Editing a minibinder against BcsQ

The target is the cellulose biosynthesis protein BcsQ from Borreliella.

Target sequence: MLVGKSTSVIILATLLSKNNKVLLIDMDTQASVTSYFYKTLIENEFDLLGKNIYEVLKGNQLINDVIINADNNFDLLPSYLSLHTFSEEPLSYKEHRLKNSFKYLKFKYDYIILDTNPHLDSTLSNALVVSKHVIVPMIAEKWTIESLQLLEFFTDKLKLKPKVFLFVTKFLKK

Starting binder: MSDFSFPIPLPGKDPDAGDVQDITIPLNGEEVTVRYAIVPIRDDDDDLEEVAERWARRVRRRR

Computed backbone of the complex, before any changes:
Amino acid sequence: MLVGKSTSVIILATLLSKNNKVLLIDMDTQASVTSYFYKTLIENEFDLLGKNIYEVLKGNQLINDVIINADNNFDLLPSYLSLHTFSEEPLSYKEHRLKNSFKYLKFKYDYIILDTNPHLDSTLSNALVVSKHVIVPMIAEKWTIESLQLLEFFTDKLKLKPKVFLFVTKFLKK
Amino acid sequence: MSDFSFPIPLPGKDPDAGDVQDITIPLNGEEVTVRYAIVPIRDDDDDLEEVAERWARRVRRRR
């Protein structure tokens, strides 16, 4: 059984979407969440190269034009490899670009879930600036305190005080 | 953006027993059951490692 942050994010989105409108934003340069929905992207002939979170943060795409219904339960804003270059871009108001994009969302989501890298960069800063809550996934059979320590370090550096939750999981066989 | 709704403890002799729940979801064409808890970290929690291990044990507990 493979257990990772991307699986935990999908589980959380599924839980919340039962009674709520949910948007899942993949902000990970490995695009693990996006990869999970790859079949849906192909079936809809979605232009992933031109429509992804990097293109939104760069200002090349409007946020509503890059959102796709990934599942009957929730929408997805996908990631692509180009996101690696965002931190190096000389852009104005770089850490607030996602916040500014949210002003133009056509639909009111009850929850917006951001899947992020474990690196302190402009991408993570964009996610933390818009987040009231931070979810730290934790595998019950094996876990380390490192994710919590990194979160505390990052939020201290950015002078943010989000509400933190542990999402403790165990995958049951059978 | 709306607030999260999280499970609350059920009343009883083990008030934390109701915070652990199961969900079955389709994952890669197979149904997977996940046991989980969503645990708020309070401002006055001094030992985050102890809190995390306590809840890890609760989720690991067999039935």

Every structure and binding outcome here is a computed prediction, not a measurement.

1. What does R35M/R60Y do to the starting binder, our first baseline? Binder R35, in the third strand, pairs with the backbone of target K170 and touches L172. In the binder's helix, R60 contacts target A140, E141 and K170. Result: the predicted effect is strongly negative. Both new side chains reach K170, but the hydrogen bond from position 60 to the A140 backbone disappears, as does one from binder E53 to target W143. These losses may explain the drop, though neither edit is tested alone.

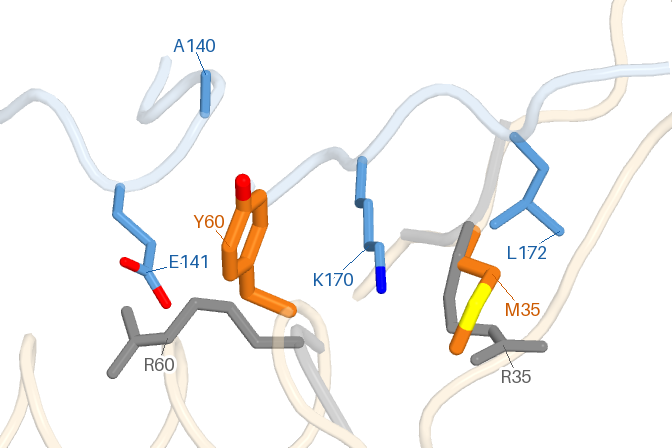
R35M/R60Y beside target A140, E141, K170 and L172, with old side chains gray, new ones orange and target residues blue. In every panel, a dashed line is a polar contact in that particular model; the text goes by what most predictions agree on, which may be fewer bonds.

2. How does D3N/L27P/L48F fare? Binder D3, in the opening loop, has no steady partner, L27 in the second strand rests on target Y36, and helical L48 grazes target I145, L148 and E152. Result: the variant has a negative predicted effect. P27 touches target Y36 and F37, and F48 meets L148, but the pose shifts and the third strand loses contacts with target I11 and L172. Proline, which lacks a backbone NH, may unsettle the strand.

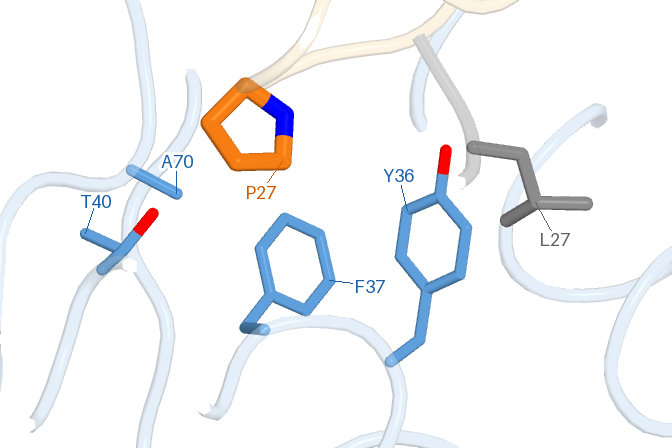
L27P near target Y36 and F37, with the old binder overlaid on the new pose.

3. What if the pair is I41L/L48F? Binder I41, just past the third strand, touches target V164 and L166, while L48 only skims the target. Result: the predicted effect is neutral, so the baseline stays. L41 keeps its backbone bond to V164 and adds target L148, while F48 remains peripheral. One branched hydrophobic residue seems able to replace another at 41.

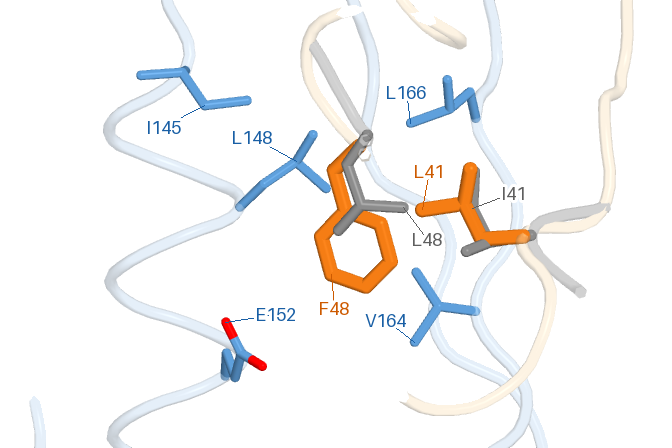
I41L/L48F with target I145, L148, E152, V164 and L166.

4. How does the helix respond to E53N/A56D? Binder E53 hydrogen-bonds to target W143, and A56 sits against target A140. Result: here the predicted effect is negative. N53 has no steady contact, and D56 meets target M138 instead of A140. Asparagine may be too short to reach the tryptophan, and aspartate may be costly in a nonpolar spot.

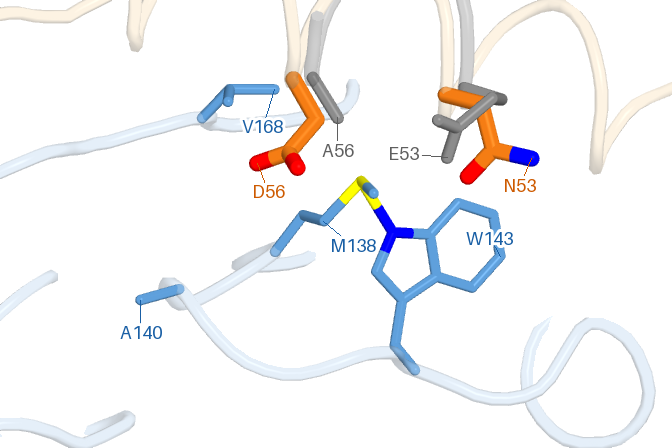
E53N/A56D with target M138, A140, W143 and V168.

5. What comes of N28F/Y36L? Binder N28, in a loop, touches target Y36. The binder's own Y36, in the third strand, lies against target L15 and F167. Result: the prediction is essentially unchanged. F28 adds target T7 and a backbone hydrogen bond to target Y36, while L36 keeps F167 but loses L15. The gains and losses may cancel.

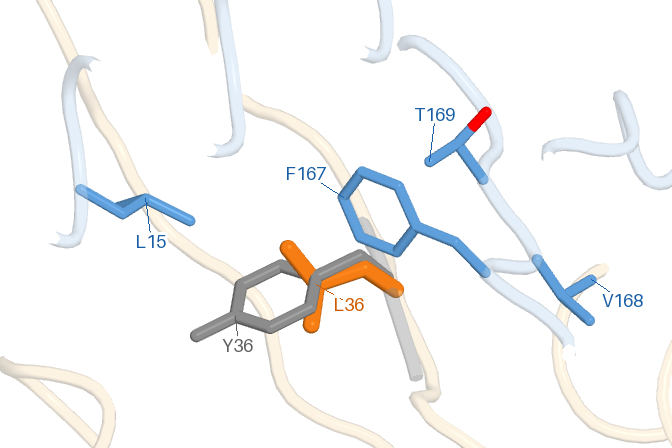
Binder edit Y36L beside target L15 and F167.

6. What does M1F/E53L/R60W bring? Binder M1, at the chain's tip, has no lasting contact, while E53 and R60 hydrogen-bond to target W143 and A140. Result: the effect is predicted to be negative. In a shifted pose, F1 finds target P118 and F154, L53 still touches W143, and W60 spreads over a patch including target M138 and V168, bonding to the T169 backbone. The bonds to W143 and A140 are gone, as in variant 1, and extra bulk apparently does not compensate.

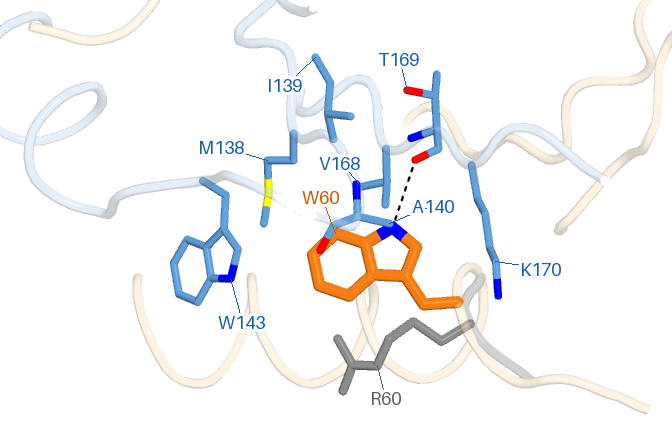
R60W among target M138, A140, W143, V168 and T169.

7. Does F6I/A56S change anything? Binder F6, in the first strand, lacks a steady partner, and A56 touches target A140. Result: a neutral predicted effect. I6 reaches target Y111 and H133, while S56 hydrogen-bonds to the A140 backbone and touches W143. Small, uncharged serine seems tolerated, but the contacts do not explain why these additions bring no gain.

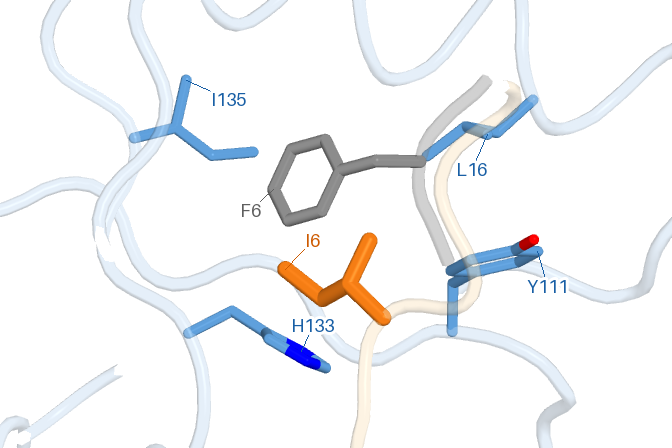
F6I near target Y111 and H133, with the old binder overlaid on the new pose.

8. What happens with P7L/I8Y? Both residues lie in the binder's first strand, and neither holds a steady target contact. Result: the predicted effect is positive, and this variant becomes the baseline. The pose shifts. L7 pairs with the backbone of target H133 and nestles against Y111, I113 and I135. Y8 pairs with target I112 and also touches F102 and V130, while binder F4 gains target V134, L151 and F154. Replacing proline restores a backbone NH, which plausibly lets the strand pair while its side chains cover hydrophobic surface. The two edits share the credit.

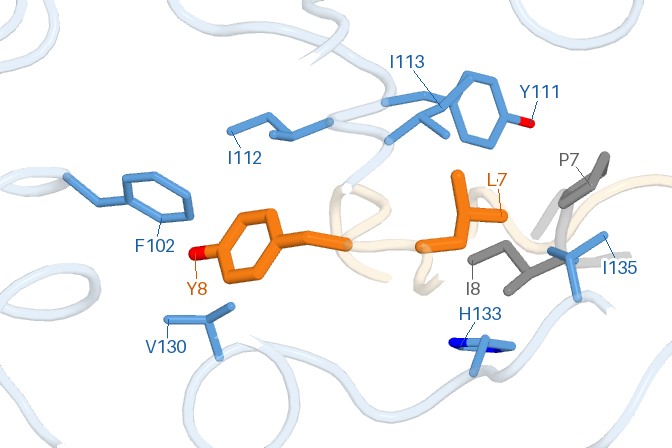
P7L/I8Y with target F102, Y111, I112, V130, H133 and I135, the old binder overlaid on the new pose.

9. How does D14E/N28D/V39T compare with this baseline? In the binder's loops, D14 hydrogen-bonds to target H133 and forms a salt bridge with K163, and N28 touches target Y36. Third-strand V39 pairs with target L166. Result: the predicted effect is neutral. E14 keeps the salt bridge without the H133 bond, D28 touches target M1, and T39 leans on L166. The backbone bonds at 28 and 39 survive, which may be why little changes.

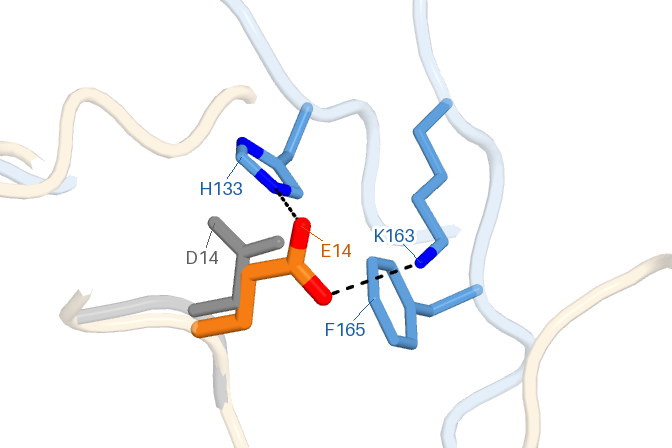
D14E beside target H133, K163 and F165.

10. What about N28Q/E49Y? Binder N28 bonds through its backbone to target Y36, and helical E49 touches target I145. Result: no real change is predicted. Q28 preserves the old contacts, and Y49 adds target W143 as binder E53 stops resting against it. The helix may simply trade one tryptophan contact for another.

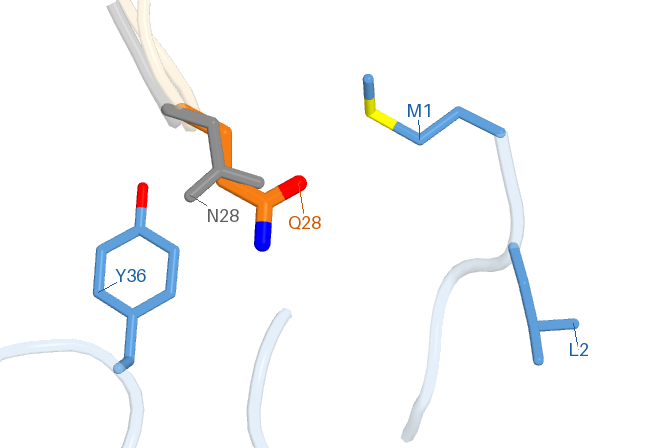
N28Q near target M1, L2 and Y36.

11. How does the loop after the first strand take L10P/D14E? Binder L10 touches target Y109 and pairs with the D110 backbone, while D14 engages target H133 and K163. Result: the predicted effect comes out neutral. P10 loses the backbone bond, and E14 gives up the salt bridge but reaches target Y111 and F165. A new backbone bond from binder L7 to target K132 may help offset the losses.

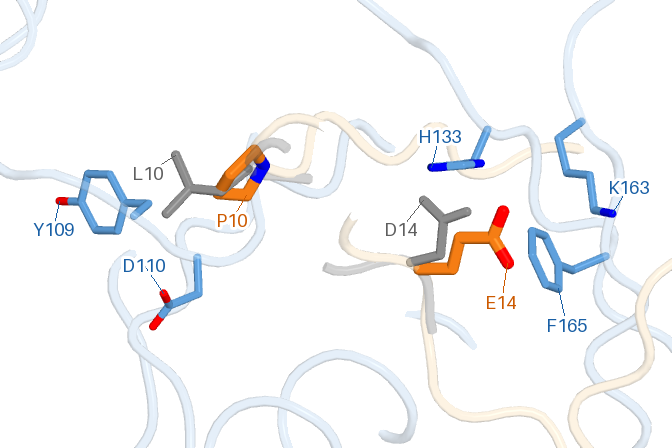
L10P/D14E with target Y109, D110, H133, K163 and F165.

12. What follows from F4W/L48V? Binder F4, in the opening loop, sits among target V134, V136, L151 and F154, and L48 brushes target L148. Result: predicted binding stays about level. W4 covers a wider patch and hydrogen-bonds to target T116 and S147, while V48 stays marginal. Binder S5 loses its bond to target D115. The site seems to accommodate either aromatic residue.

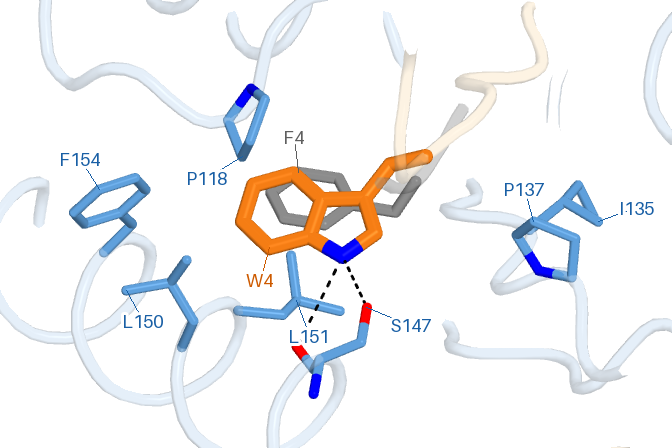
F4W among target P118, S147, L150, L151 and F154.

13. Where does F6L/L27M lead? Binder F6 now pairs with target L114 and fills a patch including L124, A127, L128 and V134. Binder L27 touches target M1, Y36 and F171. Result: this pair has a neutral predicted effect. L6 loses target T116 and L124 but keeps the backbone bond, and M27 retains only Y36. Leucine probably covers enough of the patch at position 6.

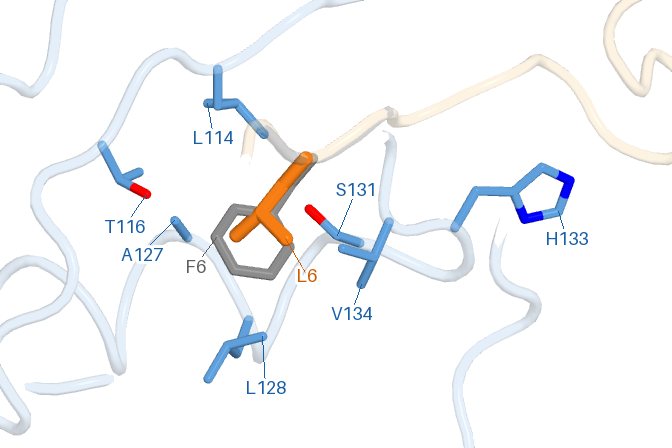
F6L with target L114, T116, A127, L128 and V134.

14. What does R35I/Y36L/A37L do to the third strand? Binder R35 and A37 pair with target K170 and V168, and binder Y36 contacts target L15 and F167. Result: the predicted effect is negative. Those contacts persist, though binder L10 loses its bond to target D110 and binder V59 leaves target T169. The local contacts offer no clear cause. Y36L appeared in a neutral variant, which casts some suspicion on the other two edits.

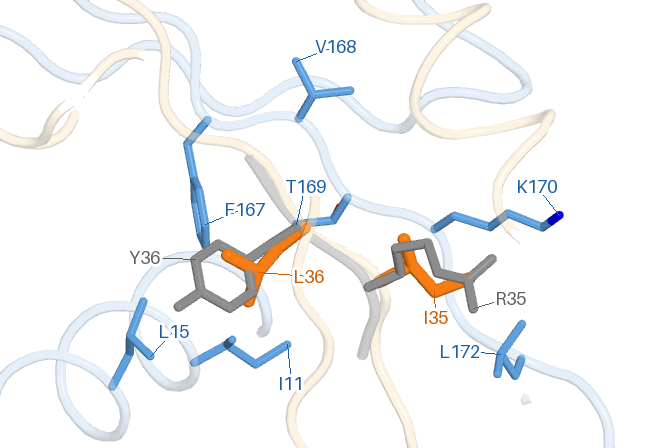
R35I and Y36L beside target L15, F167, K170 and L172.

15. How does the same strand handle V34Q/I38D? Binder V34 lies against target I11, T169 and F171, and I38 against target F165 and F167. Result: a strongly negative effect is predicted. The binder cannot be placed reliably, so there are no new contacts to read. Burying an amide and a charge against this largely hydrophobic surface is probably costly, though their separate roles are unknown.

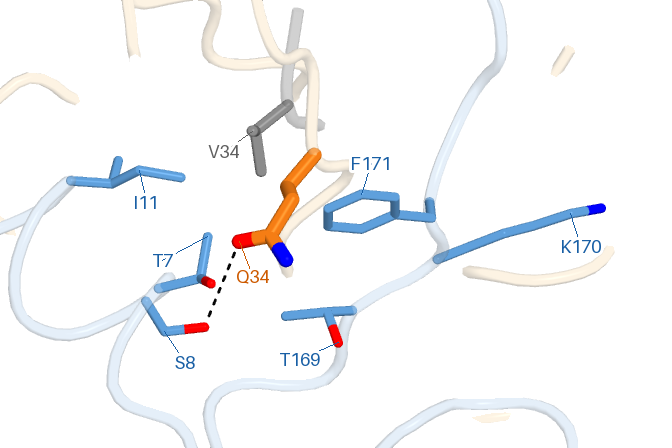
V34Q near target I11, T169 and F171.

16. What is the effect of F6L/P9A/P26L? Binder F6 occupies the patch by target L114, first-strand P9 touches target Y111 and H133, and second-strand P26 hardly reaches target Y36. Result: the prediction is neutral. L6 keeps the backbone bond and most of the patch, A9 retains Y111, and L26 has no steady partner. Neither proline appears essential.

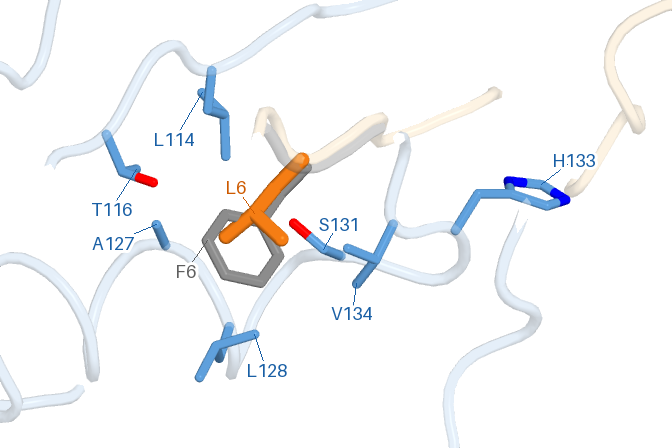
F6L beside target L114, A127, L128, S131 and V134.

17. How does S5I/L10A/D14E play out? Binder S5, in the first strand, hydrogen-bonds to target D115 and pairs with I135. L10 touches target Y109 and D110, and D14 engages target H133 and K163. Result: the predicted effect is positive, and all three edits join the baseline. I5 gives up the D115 bond but keeps the pairing and settles among target S8, V9, L12, I135 and P137. A10 retains the D110 backbone bond, and E14 the K163 salt bridge. Hydrophobic burial of I5 is a likely contributor, especially as D14E appeared in two neutral variants, but no variant isolates it.

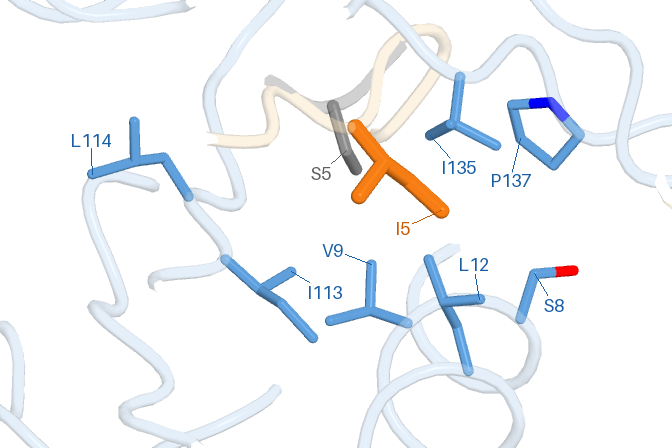
S5I among target S8, V9, L12, I135 and P137.

The best design overall is variant 17, which carries S5I/P7L/I8Y/L10A/D14E. Its predicted effect relative to the start is strongly positive, and its interface is modelled with confidence.

Final binder: MSDFIFLYPAPGKEPDAGDVQDITIPLNGEEVTVRYAIVPIRDDDDDLEEVAERWARRVRRRR

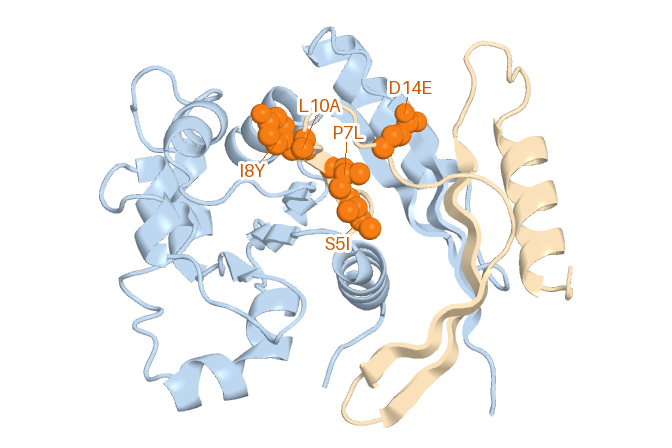
The whole final complex, with the target pale blue, the binder pale orange and side chains that differ from the start as orange spheres.

For this target, the predictions favor backbone pairing supported by hydrophobic side chains. Binder positions 5 to 8 pair with two target strands, around I112 to L114 and K132 to I135. The favored pattern is isoleucine at 5, phenylalanine or leucine at 6, leucine at 7 and tyrosine at 8, preceded by an aromatic residue at 4. The binder's third strand and the adjoining I41 run along target V164 to L172, with hydrophobic side chains at 34, 36, 38 and 41.

In the helix, the predictions favor specific hydrogen bonds: binder E53 to target W143, and binder R60 to the backbone of target A140, with a small, uncharged residue at 56. Binder position 28 appears permissive.

They argue against polar or charged residues at binder 34 and 38, proline at 7 or 27, large aromatics at 60, and hydrophobic replacements for R35. Each of these warnings comes from edits made in combination, so the blame on any single position remains an inference.